Side-chain swaps in a minibinder against a RelE-family toxin

The target was the RelE-family toxin of an Algoriphagus toxin-antitoxin system.

Target sequence: MKIVWSERSLKDLDFIFEFYVFSASINVAQKITGKLIEKVKILTSYPEIGVVENLDFDVPFEYRYIIEGNYKIIYRIVEQKAILIARVFDTRMDPKKKTV

Starting binder sequence: QSASERRAYFAWRRKMRALYNKVRSLRAARRAAGLGGDDDYDDDDLAGVDVDELIDMQEAVEALLNQ

This is the structural model for those sequences.
């Protein structure tokens, strides 16, 4: 299986990097994002290891997640050929969409 | 603000720019071929993308992420 990063998940990763560059250091930013990039690689061997999660009722796919540090990595399995990384969230920030 | 830290930061910026451009180019090619939907504001997960195209995109993205 191959790991595929969505545009949104790449933006999520970039946000995390920039956040830690500002709030801590480049070394911390590299460590955190490096751990996230490495963690997703386990999914090539254990694609069903993540916990099933429904993001909302309008999503036609079964999403799963794994945890690295404070981050939830949301993914889905595509035709048993690819792992699509959909989002990377800080678990301390509720990812649910708010109705305004 | 060491030279090493500046190099690391700009290396990340170059990597992310290349990744964004690659993903955007693949999405644009799909639209030109009529394979993607025209509702692009809420499609973050490449829904409806052919698995073989996902795999081809991954080779470029993986190479960039592991630099």
């Amino acid at each position: 299986m191959k790991i595929v990063w969505s545009e949104r998940s790449l933006k999520d990763l970039d946000f995390i990097f920039e956040f830690y560059v500002f709030s801590a250091s480049i070394n911390v930013a590299q460590k955190i994002t490096g751990k996230l990039i490495e963690k997703v690689k386990i999914l090539t061997s254990y694609p069903e290891i993540g916990v099933v999660e429904n993001l909302d009722f309008d999503v036609p796919f079964e999403y799963r997640y794994i945890i690295e540090g404070n981050y939830k990595i949301i993914y889905r399995i595509v035709e048993q050929k690819a792992i699509l990384i959909a989002r990377v969230f800080d678990t301390r920030m509720d990812p649910k969409k708010k109705t305004v | 603000q060491s030279a090493s830290e500046r190099r690391a930061y700009f290396a990340w910026r170059r990597k992310m720019r290349a990744l964004y451009n690659k993903v955007r180019s693949l999405r644009a090619a799909r639209r030109a071929a009529g394979l993607g939907g025209d509702d692009d504001y809420d499609d973050d997960d490449l829904a409806g993308v052919d698995v073989d195209e996902l795999i081809d995109m991954q080779e470029a993205v993986e190479a960039l992420l592991n630099q």

All structures and effects on binding described here were predicted by computation, and none was tested by experiment.

The first design carried Ala47→Gly in the binder's long loop, where alanine had rested against the target's Phe61. When the swap was introduced, the predicted complex was about as tight as before. Glycine made no lasting contact, which suggested that the methyl group had contributed little. The starting binder remained the parent sequence.

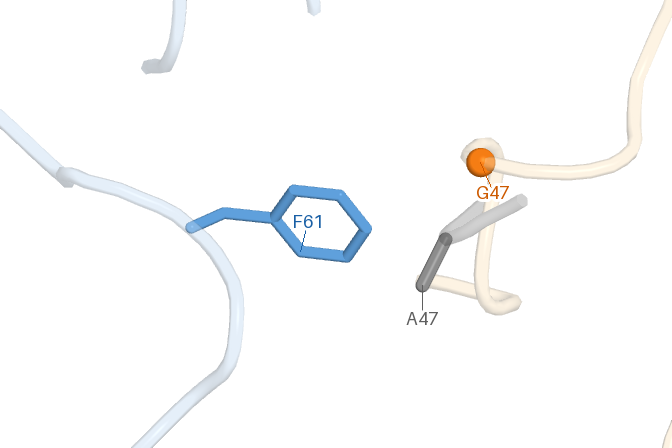
Ala47→Gly beside Phe61, with the old side chain in gray, the new residue in orange and the target's residue in blue. Each close-up shows one of several predicted models, with close polar atoms joined by dashes; only those that persist from model to model count as bonds in the text.

Leu19→Ala shortened a side chain in the binder's first helix that had packed against the target's Leu10. With this swap, affinity was expected to stay put, and the parent sequence was kept. Alanine still reached Leu10, and the binder's Leu46 gained a contact with the target's Ser6, so a small side chain seemed sufficient.

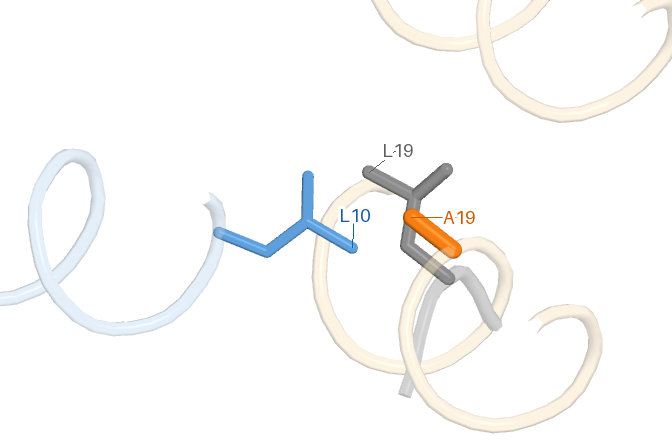
Leu19→Ala beside the target's Leu10.

Glu59→Asp, in the second helix, replaced a glutamate that had only grazed the target's Lys2. In predicted binding, the design was level with the parent sequence and was not adopted. Aspartate formed a salt bridge with Lys2, while the binder's Ile55 left the target's Lys81. The two changes may have offset each other, or both may have been minor.

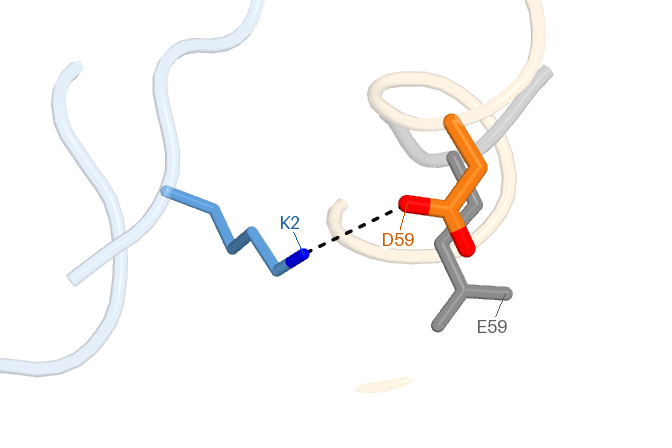
Glu59→Asp near the target's Lys2.

Arg27→Phe put an aromatic ring where a first-helix arginine had formed a salt bridge with the target's Glu7. The computed change in binding was negligible, and arginine was retained. Phenylalanine found no stable partner, and the binder's Asn66 lost its hydrogen bond to the target's Lys41. Neither polar link appeared essential, perhaps because water competes well for such groups.

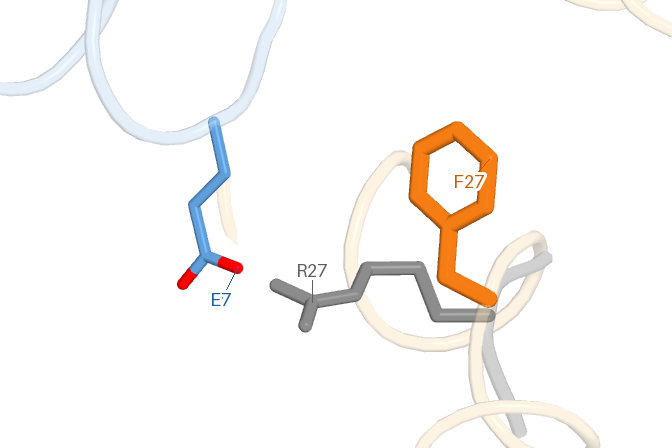
Arg27→Phe with the target's Glu7.

Tyr9→Gln replaced a first-helix ring that had lain against the target's Phe17, Glu18 and Val21 and hydrogen-bonded to Glu18. When glutamine was introduced, the predicted complex was weaker, and the swap was dropped. The binder could not be placed reliably, so its new contacts were unknown. Glutamine can form hydrogen bonds, but it probably could not replace the ring's broad packing surface.

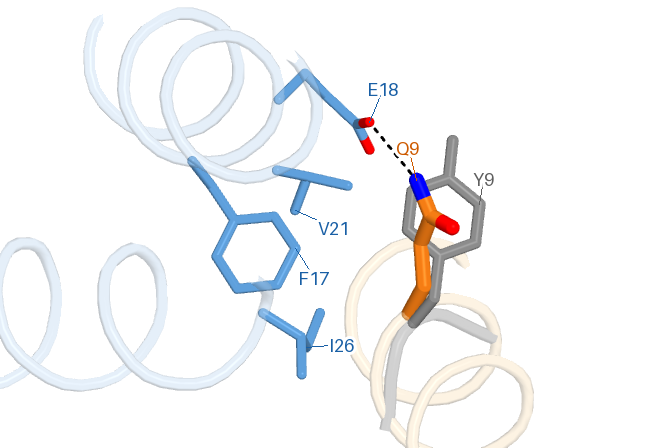
Tyr9→Gln with the target's Phe17, Glu18, Val21 and Ile26.

One helical turn along, Trp12→Arg replaced an indole that had contacted the target's Leu13, Phe17 and Thr33 and donated a hydrogen bond to its Asp14. With arginine there, affinity was expected to fall sharply, and tryptophan stayed. No dependable bound arrangement emerged. Although arginine could in principle pair with Asp14, its flexible, charged side chain was probably ill suited to this largely nonpolar patch.

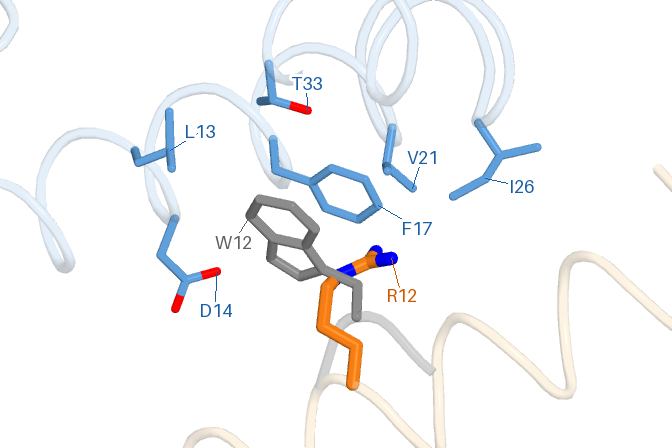
Trp12→Arg overlaid on the parent complex, with target residues including Leu13, Asp14, Phe17 and Thr33.

Val51→Ala trimmed a loop residue that had touched the target's Val78, Glu79 and Lys81. In modelled binding, the design marked no real change from the parent sequence and was set aside. Alanine kept the same partners, so valine's branches seemed dispensable. Elsewhere, the binder's Asp45 came near the target's Glu7, which was also negatively charged.

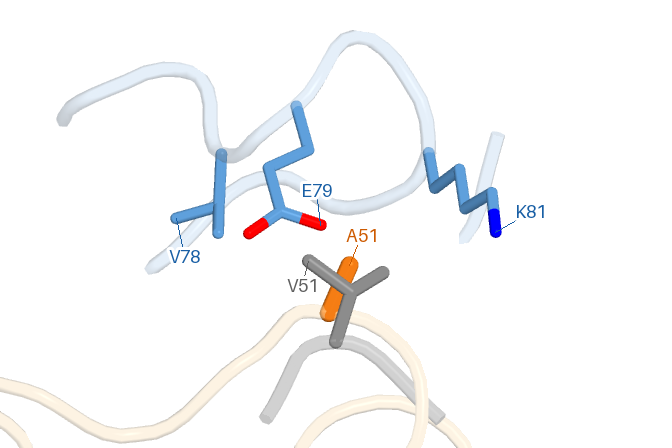
Val51→Ala beside the target's Val78, Glu79 and Lys81.

Tyr9→Met exchanged the tyrosine lying on the target's Phe17, Glu18 and Val21 for a flexible, nonpolar chain. The computed change in binding was a large decrease, and the parent sequence stood. The model was too uncertain to assign contacts. Since neither glutamine nor methionine had substituted for tyrosine, the site seemed to depend on its ring, its hydrogen bond to Glu18, or both.

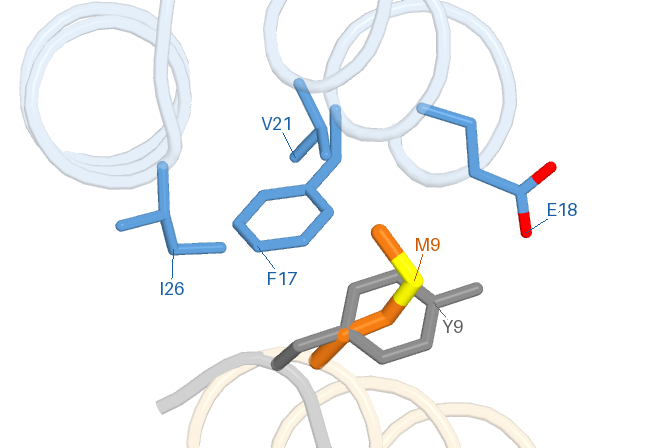
Tyr9→Met with the target's Phe17, Glu18, Val21 and Ile26.

Val51→Pro placed a cyclic residue in the loop where valine had met the target's Val78, Glu79 and Lys81. When proline was introduced, the predicted complex was much tighter, and this design became the parent sequence. Proline kept those partners, but the binder shifted, and its Pro51, Asp52 and Leu54 made backbone hydrogen bonds to the target's Lys2. Asp52 also packed against Lys81. In exchange, the binder's Ile55 left Lys2 and Lys81, and its Gln58 left the target's Val4. Because valine, alanine and proline had all packed against the same residues, the gain probably came from proline's restricted backbone, which may have held the loop in a shape suited to Lys2.

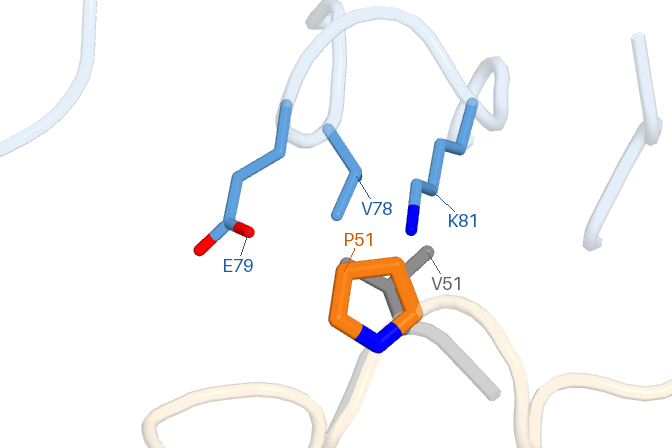
Val51→Pro beside the target's Val78, Glu79 and Lys81.

Glu62→His altered a second-helix residue that had leaned on the target's Ile37 and formed a salt bridge with its Lys41, while lying close to its negatively charged Glu38. With this swap, affinity was expected to drop steeply, so glutamate was kept. Histidine merely brushed the target's Gln30, and the binder moved. Its Ala8 lost the target's Ile26, and its Pro51 lost the target's Lys2 and Val78. The salt bridge may have helped position the whole binder, outweighing any repulsion from Glu38.

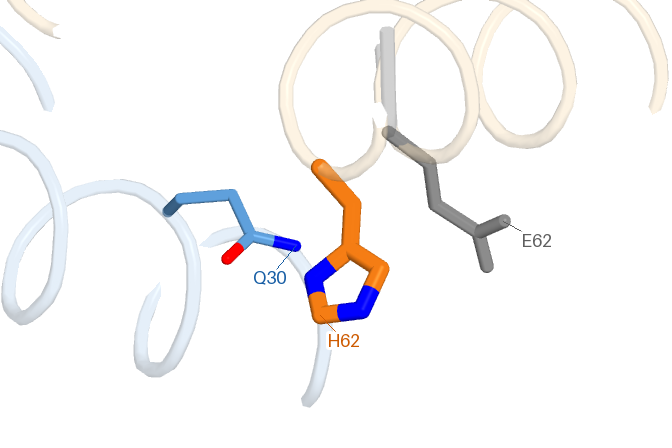
Glu62→His near the target's Gln30.

Tyr20→Ile replaced a first-helix tyrosine that had covered the target's Leu10 and Lys11 and hydrogen-bonded to its Asp14. In predicted binding, the design was an improvement on the parent sequence and took its place, with Pro51 retained. Isoleucine kept the packing without the hydrogen bond, and the binder's Met16 now reached the target's Leu13. The more compact side chain may have let the helices settle together more closely.

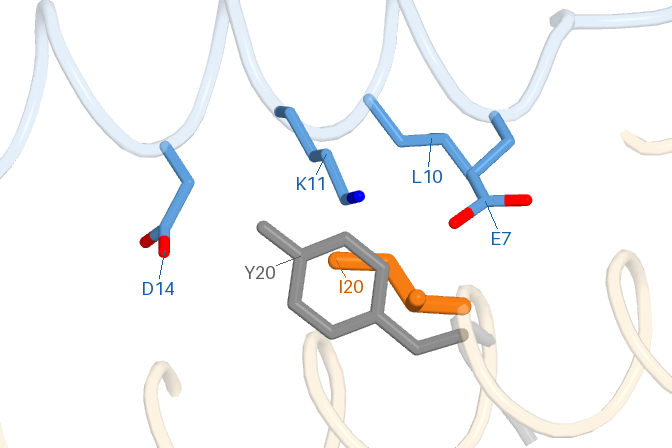
Tyr20→Ile with the target's Glu7, Leu10, Lys11 and Asp14.

Trp12→Phe put a smaller ring in place of the indole that had spanned the target's Leu13, Phe17 and Thr33 and bonded to its Asp14. The computed change in binding was essentially nil, and the swap was not carried forward. Phenylalanine held on only to Phe17. The binder's Arg13 gained packing against the target's Glu18, while its Leu65 lost the target's Gly34. Set beside the arginine design, this suggested that an aromatic ring mattered more here than the hydrogen bond.

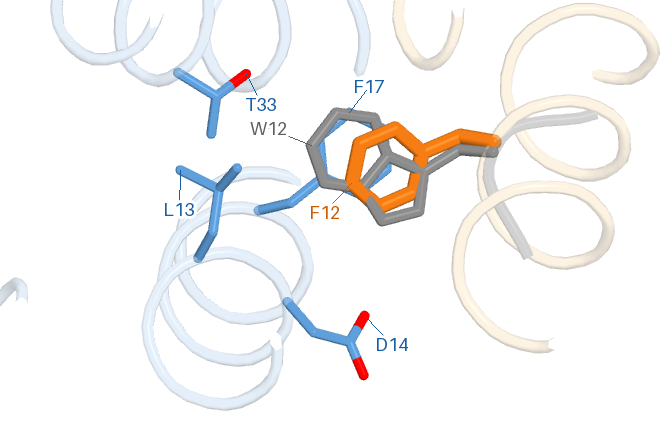
Trp12→Phe with the target's Leu13, Asp14, Phe17 and Thr33.

Val61→Met lengthened a second-helix side chain that had sat against the target's Trp5 and Ile37. When methionine was introduced, the modelled complex was weaker, and valine stayed. The binder shifted, and methionine lay instead on the target's Phe17, Ile26 and Gln30. New contacts included a backbone hydrogen bond between the binder's Val49 and the target's Trp5, but the binder's Met16, Leu19 and Pro51 parted from the target's Leu13, Leu10 and Glu79, respectively. The longer chain probably did not fit the space that valine had filled.

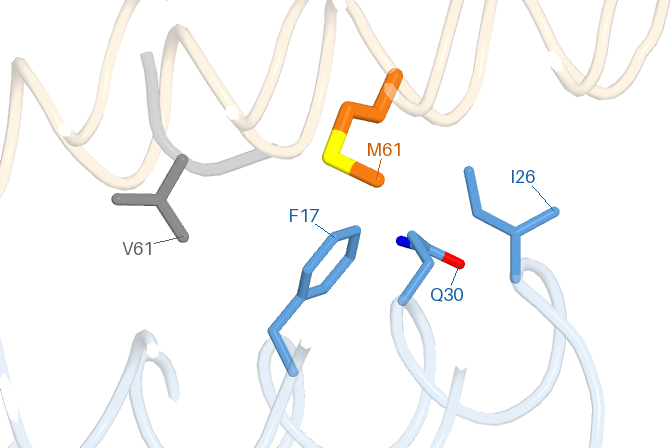
Val61→Met with the target's Phe17, Ile26 and Gln30.

Leu46→Glu brought a charge to a loop position that had touched the target's Val78. With glutamate there, affinity was expected to hold steady, and the parent sequence was unchanged. Glutamate lay against the target's Leu84, while the binder's Leu54 took up Val78 and its Asp44 met the target's Tyr63. The loop seemed able to compensate by redistributing its contacts.

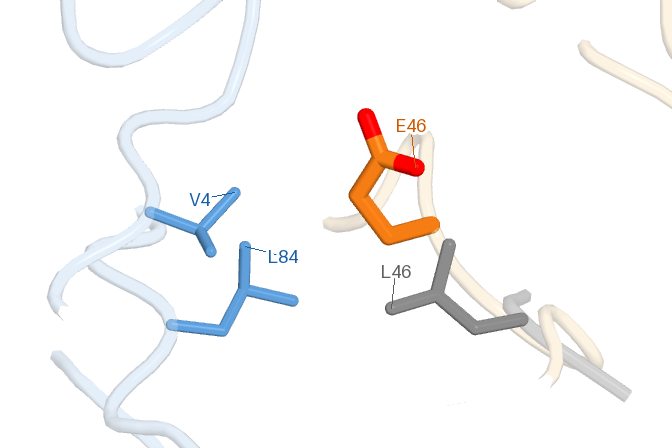
Leu46→Glu near the target's Val4 and Leu84.

Asp44→Trp greatly enlarged a loop residue that had scarcely reached the target's Phe61. In predicted binding, the design was a step back from the parent sequence and was discarded. Tryptophan packed against the target's Pro60 and Phe61, and the binder's Arg13 against the target's Glu18. However, the binder's Pro51 lost the target's Glu79, and its Asp52 lost both the backbone bond to the target's Lys2 and the packing on Lys81. Accommodating the indole may have disturbed a more valuable part of the loop.

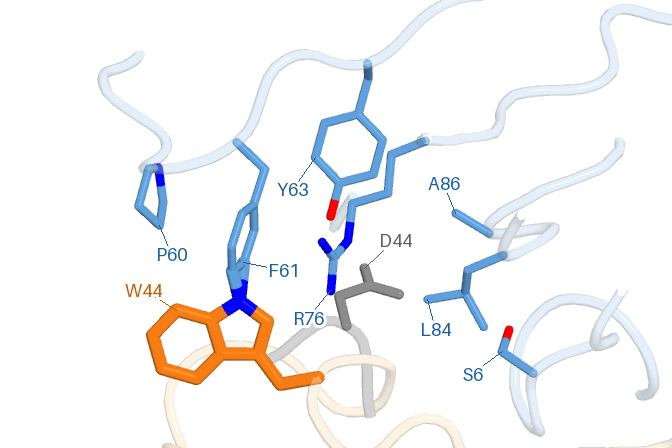
Asp44→Trp with target residues including Pro60, Phe61 and Tyr63.

Tyr41→Leu changed a loop residue that had made no persistent contact with the target. The computed change in binding was negligible, and tyrosine was kept. Leucine likewise found no lasting partner, consistent with a position outside the interface.

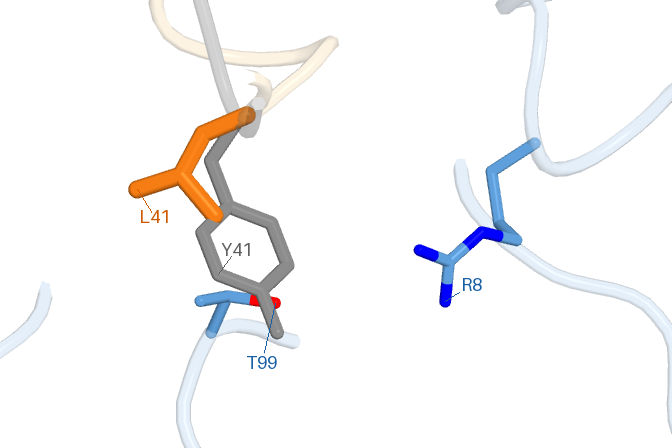
Tyr41→Leu with the target's Arg8 and Thr99.

The best design overall combined Val51→Pro with Tyr20→Ile. Its interface was modelled with confidence, and its predicted binding was far better than that of the starting binder.

Final binder sequence: QSASERRAYFAWRRKMRALINKVRSLRAARRAAGLGGDDDYDDDDLAGVDPDELIDMQEAVEALLNQ

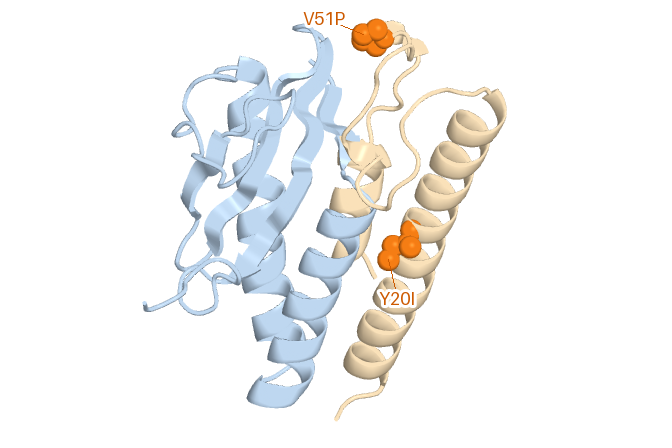
The final complex, with the target in pale blue, the binder in pale orange and the binder's Ile20 and Pro51 side chains as orange spheres.

Taken together, the predictions favored a first helix that presented aromatic rings around the target's Phe17, with tyrosine at binder position 9 and tryptophan or phenylalanine at 12. At position 20 they preferred compact, nonpolar isoleucine to tyrosine against the target's Leu10 and Lys11. In the loop they favored proline at 51, with the nearby backbone bonded to the target's Lys2. In the second helix they favored a short valine at 61 against the target's Trp5 and Ile37, and glutamate at 62 opposite its Lys41. Binder positions 19, 27, 41, 46, 47 and 59 each tolerated the one swap tried. The predictions argued against removing the rings at 9 and 12, lengthening the side chain at 61, trading the acid at 62 for histidine, or adding a bulky ring at 44.